# Side-chain substitutions in a minibinder against Variovorax cellulose synthase

The surface that this binder covers on cellulose synthase from Variovorax is assembled from several parts of the target chain. An N-terminal helix presents aromatic side chains, a later helix and the loop after it carry acidic ones, and neighbouring strands and a loop near the C-terminus complete the site. The target sequence may represent a single domain of the protein.

Target sequence: METGATFIDYYDKKSCSSQWLEFNRGMAAELSAGLPPEDLRQLFCRVGQHFAQALPIPPCRTLEELQDRFNEHWDRIDWGFTVLSEESDGVAITHACSPIAMAFGPETTGWSVGFFEGVYQAWFDSQRMPASLRVQALKTAAAQGEPRVDLRLSKVAA

Starting minibinder, 92 residues: SPKPDLDKFTKIDLYPYNVVRRASRLFKENALDGDEEKIEKLKALVASKGFEPFFGDEVVNFVLEEHKKYPNDNLELFEKVKAKLAEVERRQ

Co-folded model of the target and the binder:
Amino acid sequence: METGATFIDYYDKKSCSSQWLEFNRGMAAELSAGLPPEDLRQLFCRVGQHFAQALPIPPCRTLEELQDRFNEHWDRIDWGFTVLSEESDGVAITHACSPIAMAFGPETTGWSVGFFEGVYQAWFDSQRMPASLRVQALKTAAAQGEPRVDLRLSKVAA
Amino acid sequence: SPKPDLDKFTKIDLYPYNVVRRASRLFKENALDGDEEKIEKLKALVASKGFEPFFGDEVVNFVLEEHKKYPNDNLELFEKVKAKLAEVERRQ
């Protein structure tokens, strides 16, 4: 490839239409000025719930099947992709090539990841999972500037 | 089926990996059996991402041919395509 920076520049320019880019960033700036980050995270979580309702997932029997159903939606709208991994006490969720940081501004990732918390929580809720399982974004990938969001579905300790 | 270890991927790798992954899916799910239809769909995907400078005709054809060898192994396919991208870049 010519350079890594050039490749990233091309992809980032396609992550959000110029029709919406400055509007989204202006909205994010106004929301940040008026609301605490935790409230913004919950707001985006509810946005994610509405998103998931519009893009339902049929009953699946395996994590591999579920991953494929998630990625049919993501691929159709060009929103990156999901990798699911079973862990001893939950499910690791990686969302790679997410457009959300470019769409709302990289400074918003601490709360805009709430969108994925809402989407994945609603999708997993639709799959006969125990109600005590919660999806929560992890901080490590956001701190590294990667175009990925790491989340975890895990049981609440008694 | 093999899952990618995304911890080994840098930002530079993730974007072209996703192109390769989506190409592989298009090739497997496409009711169009002709190589020309598969190439046209891959070119459309490449254009939607702005990757035309990197995925010219030579690379696009290479992805299709290599997919025939690795239809269910996106990691191996990506490693071959990554090497091909580097080869084409060196000639320019």

All structures and binding effects described here, however plausible, are computed rather than measured. Each variant is made from and compared with the reference, the best design so far, which is initially the starting design.

## E to A at position 89

In the binder's fourth helix, E89 lies against target M1 and hydrogen bonds to the backbone of M1 and E2. In short, the prediction for alanine is no change in binding.

A89 rests against target T3 instead. The lost hydrogen bonds probably contribute little, as is common at a flexible, solvent-exposed chain end. The reference keeps E89.

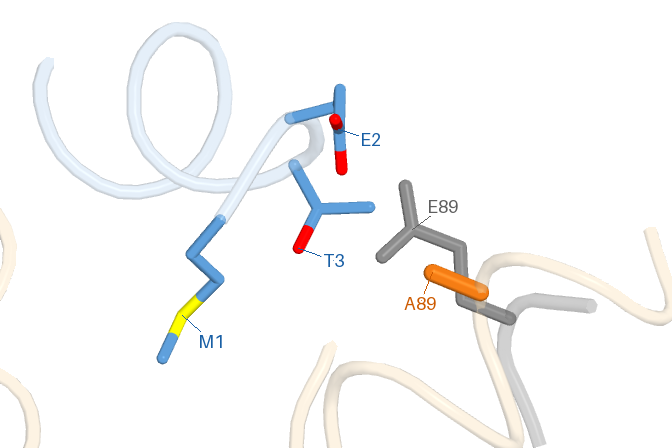
E to A at binder position 89, with the old side chain in gray, the new one in orange and target M1, E2 and T3 in blue. Each close-up shows one of several predicted models, with close polar atoms joined by dashes; the text goes by what most predictions agree on, which may be fewer bonds.

## L to S at position 14

L14, in the binder's first helix, makes a nonpolar contact with target A96. Predicted binding strength for the serine variant is far lower than for the reference.

The variant has no reliable bound arrangement, so its contacts are unknown. A small, polar serine presumably cannot bury the surface that leucine covers. L14 is retained.

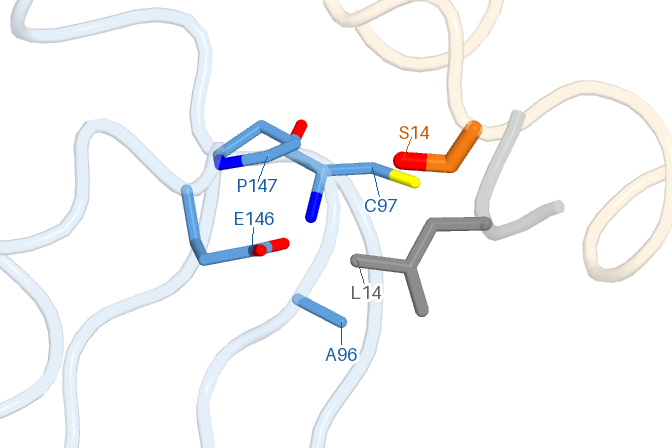
L to S at position 14, overlaid on the reference pose beside target A96, C97, E146 and P147.

## Y to E at position 15

From the same helix, binder Y15 touches F7, I8 and Y11 on the target's N-terminal helix, as well as target C97 and P147. When binding is modelled for the glutamate variant, the result is a large loss relative to the reference.

No dependable complex emerges. The likely cause is that a ring bridging separate target segments gives way to a charge in largely nonpolar surroundings. The substitution is set aside.

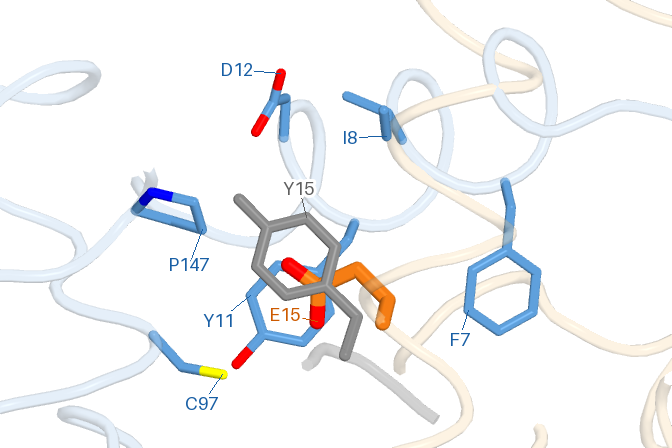
Y to E at position 15, overlaid on the reference pose among target F7, I8, Y11, D12, C97 and P147.

## N to I at position 18 and A to N at position 86

Binder N18, in the first helix, sits against target F81 and C97, while A86, in the fourth, only grazes target M1. Together, these substitutions are predicted to weaken binding greatly.

The binder can no longer be placed with confidence. The more central position of N18 makes its replacement the stronger suspect, but the effects cannot be separated. Neither substitution is kept.

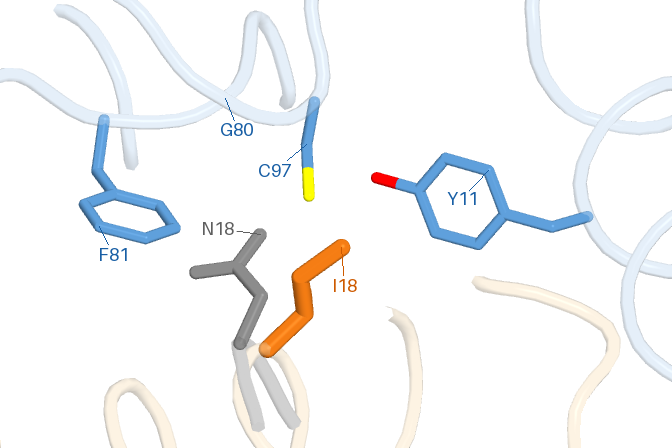
N to I at position 18, overlaid on the reference pose with target Y11, G80, F81 and C97.

## I to Y at position 12

I12, early in the binder's first helix, contacts target G4. The computed verdict on tyrosine is likely better binding.

Y12 still covers target G4 and extends to A5 and I8. Elsewhere, binder R25 gains a hydrogen bond to the backbone of target N71. The longer side chain probably helps by burying more of the target's N-terminal helix. This variant becomes the reference.

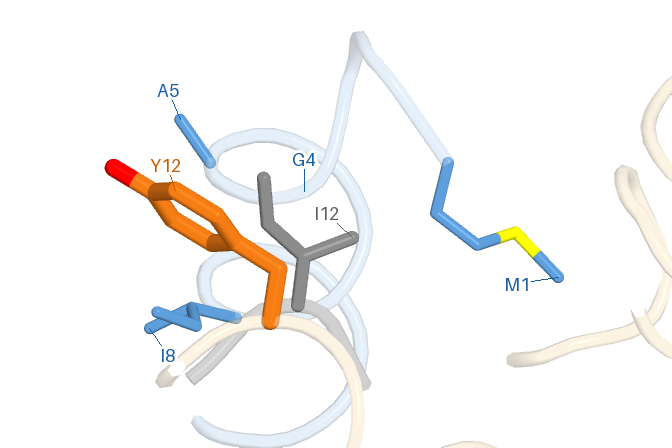
I to Y at position 12, with target M1, G4, A5 and I8.

## R to E at position 21 and F to W at position 54

R21, in the binder's first helix, forms a salt bridge with target D75 and leans on F81. Binder F54, in a loop, meets target T6, F7 and Y10. The double variant's expected binding strength falls far below that of the reference.

Its placement on the target is uncertain. Glutamate would plausibly repel target D75, and tryptophan might crowd the loop, but either or both could be responsible. The reference stands.

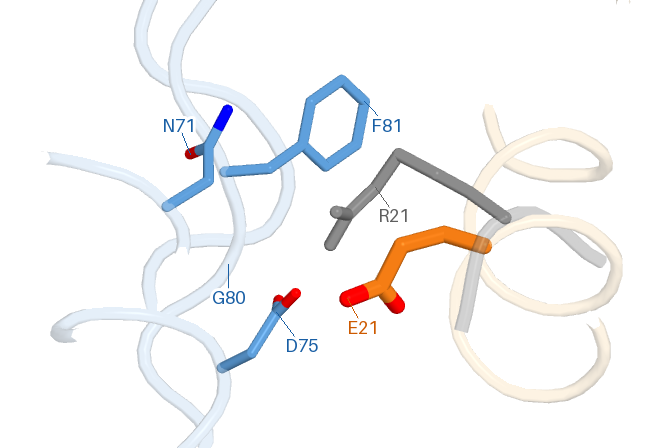
R to E at position 21, overlaid on the reference pose near target N71, D75, G80 and F81.

## F to V at position 51

The binder loop residue F51 lies against target F7, Y10 and Y11. Modelling the valine variant gives a gain in binding over the reference.

V51 keeps contact with target F7 and Y11 but leaves Y10, and binder V19 now reaches the same F7 and Y11. The bond from binder R25 to target N71 disappears. A smaller residue may let the binder's first helix settle more snugly against the target's rings. V51 is carried forward with Y12.

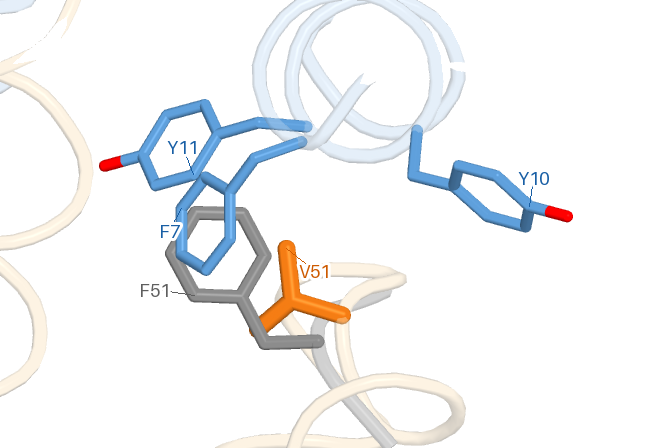
F to V at position 51, with target F7, Y10 and Y11.

## P to L at position 16

P16, in the binder's first helix, rests on target F7. Leucine here is predicted to weaken binding.

L16 also touches target F7, but its neighbours rearrange. Binder N18 loses a hydrogen bond to target Y11, binder V19 leaves target F7, and binder R22 loses its salt bridge to target D75. Gains elsewhere, including a salt bridge from binder K11 to target D12, apparently do not compensate. The compact, rigid proline may help align the helix, and it stays.

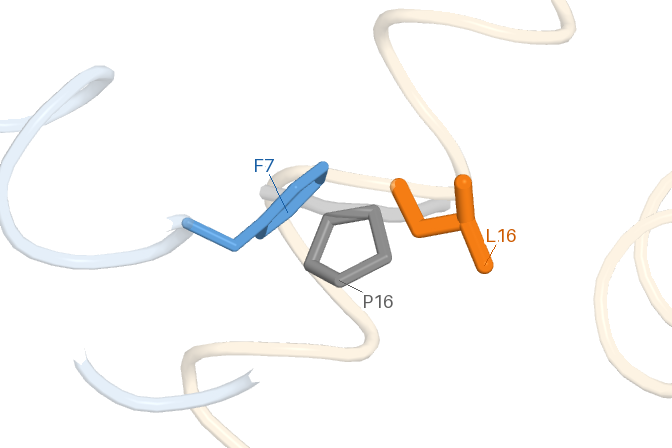
P to L at position 16, beside target F7.

## P to L at position 16 and E to K at position 76

This variant again replaces the proline on target F7 and also reverses the charge of binder E76, a fourth-helix residue with no lasting target contact. In brief, the pair is expected to bind worse.

L16 contacts target F7, and K76 finds no stable partner. Binder N18 and V19 lose the same contacts as with leucine alone, suggesting that the cost of L16 persists and K76 does not repair it. Neither is adopted.

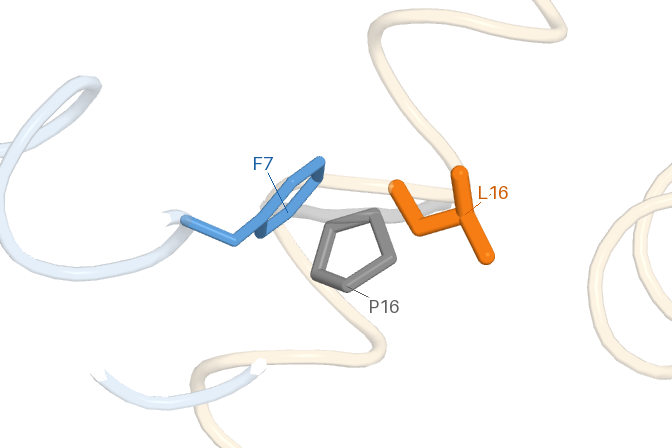
P to L at position 16 in the double variant, beside target F7.

## K to M at position 3

In the binder's N-terminal loop, K3 lies along target V83 and hydrogen bonds to the backbone of L84. Computed binding for the methionine variant is much weaker than for the reference.

M3 only brushes target Q67, T82 and V83, and the binder shifts, with its V19, R22 and K49 each losing an interaction. Methionine has a long side chain but lacks lysine's amino group, so the substitution probably releases a polar anchor. K3 is retained.

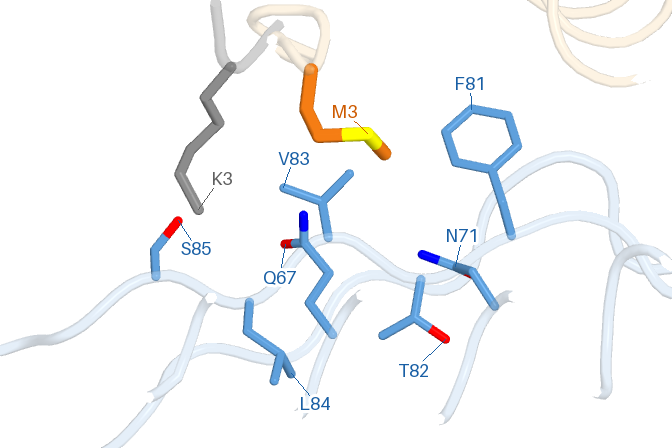
K to M at position 3, with target Q67, N71, F81, T82, V83, L84 and S85.

## N to I at position 18 and F to W at position 54

In the current reference, binder N18 hydrogen bonds to target Y11 and touches F81 and C97, while binder F54 meets target T6, F7 and Y10. The predicted result of replacing both is a large loss of binding.

No trustworthy pose is obtained. Isoleucine cannot make asparagine's side-chain hydrogen bonds, and tryptophan may be too bulky. Each has appeared in another poorly ranked pair, but neither is tested alone, so the cause remains unresolved. The reference is unchanged.

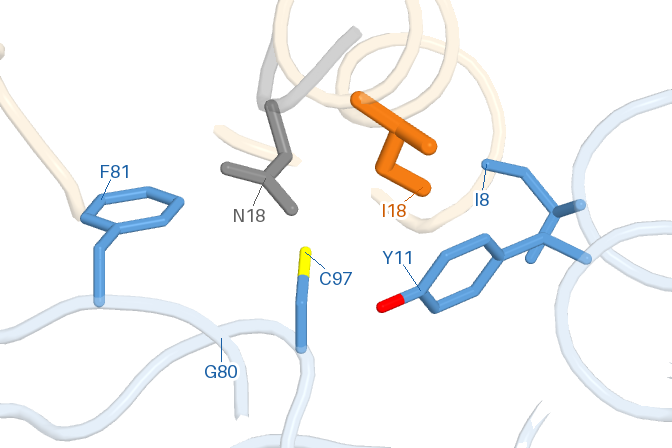
N to I at position 18, overlaid on the reference pose with target I8, Y11, G80, F81 and C97.

## L to Y at position 14 and L to G at position 32

Binder L14 now sits against target P147 and R148, whereas L32, in a binder loop, has no consistent contact with the target. In combination, these substitutions are predicted to strengthen binding.

Y14 spreads across target A96, E146, P147 and R148 and hydrogen bonds to R148, although binder L6 loses contact with target V83. G32 remains outside the interface. Tyrosine's broad ring and polar hydroxyl offer the readier explanation, but a contribution from glycine cannot be excluded. Both enter the reference.

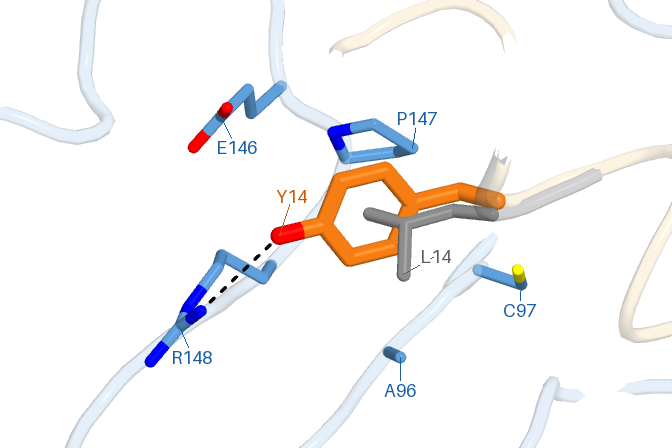
L to Y at position 14, with target A96, C97, E146, P147 and R148.

## Y to L at position 12

Binder Y12 covers target G4, A5 and I8. For leucine, the prediction comes down to little or no change in binding.

L12 touches only target I8. Tyrosine and leucine share this contact, which the original isoleucine lacks, so reaching I8 may matter more than having an aromatic ring. The reference keeps Y12.

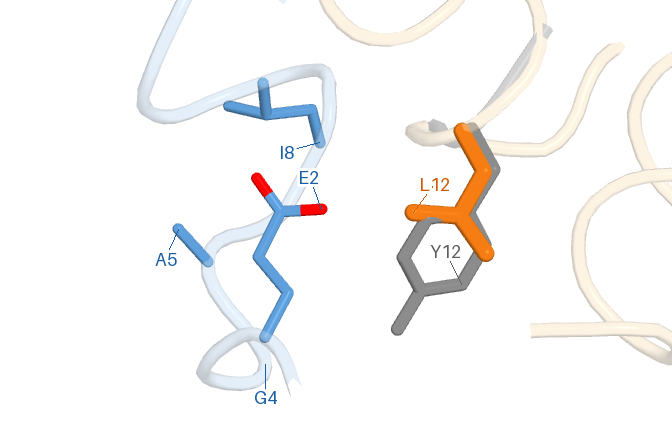
Y to L at position 12, with target E2, G4, A5 and I8.

## Y to D at position 15

Binder Y15 now contacts target F7, I8, Y11, D12, C97 and P147, with a hydrogen bond to D12. Modelled binding strength for the aspartate variant is far lower than for the reference.

As with glutamate, no convincing bound structure results. Both acids remove the ring and would bring negative charge near target D12, so lost packing and repulsion may both contribute. Y15 stays.

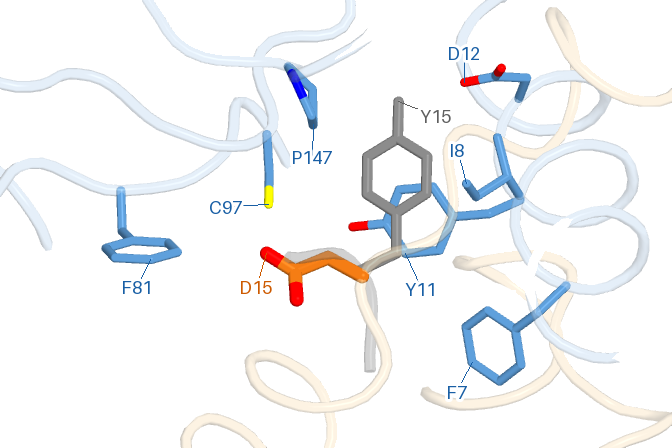
Y to D at position 15, overlaid on the reference pose among target F7, I8, Y11, D12, F81, C97 and P147.

## Y to Q at position 14

Binder Y14 lies across target A96, E146, P147 and R148, hydrogen bonding to R148. With glutamine, the computed result is a loss of binding relative to the reference.

Q14 keeps target A96 and bonds to the backbone of target C97, but gives up the stretch from E146 to R148. The new bond apparently cannot replace that coverage. Since both designs contain G32, this comparison supports a role for tyrosine itself, and Y14 is retained.

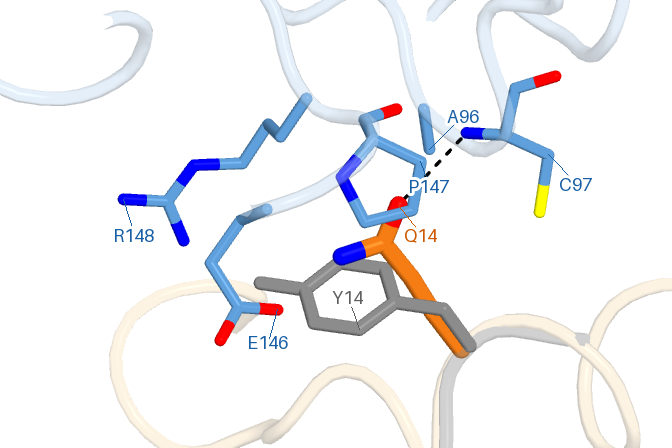
Y to Q at position 14, with target A96, C97, E146, P147 and R148.

## The final design

The best design combines I to Y at position 12, L to Y at position 14, L to G at position 32 and F to V at position 51. It is predicted to bind far better than the starting design, and its interface is modelled with confidence.

Final sequence: SPKPDLDKFTKYDYYPYNVVRRASRLFKENAGDGDEEKIEKLKALVASKGVEPFFGDEVVNFVLEEHKKYPNDNLELFEKVKAKLAEVERRQ

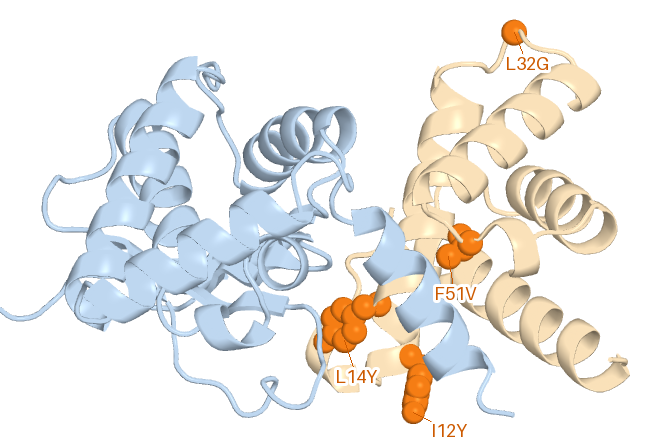
The final complex, with the target in pale blue, the binder in pale orange and side chains that differ from the start as orange spheres.

## What this target wants from a binder

The predictions favor an interface built around the binder's first helix. They prefer tyrosine at position 15, bridging the target's N-terminal helix and nearby loops, and tyrosine at 14, covering target A96 and E146 to R148. Position 12 is best served by a side chain that reaches target I8, whether tyrosine or leucine. Beside target F7, compact residues are favored: proline over leucine at 16, and valine over phenylalanine at 51.

The favored models also keep a set of polar contacts. Binder K3 bonds to the backbone of target L84, and binder N18 to target Y11. Binder R21, R22, R25 and K49 face the acidic patch formed by target D75 and D78, while binder D7 pairs with target R148. Of these binder residues, only K3 is tested alone. Position 89 accepts glutamate or alanine.

The predictions argue against acids at 15, serine or glutamine at 14, and methionine at 3. Isoleucine at 18, glutamate at 21 and tryptophan at 54 also warrant caution, although the evidence against them comes only from paired substitutions.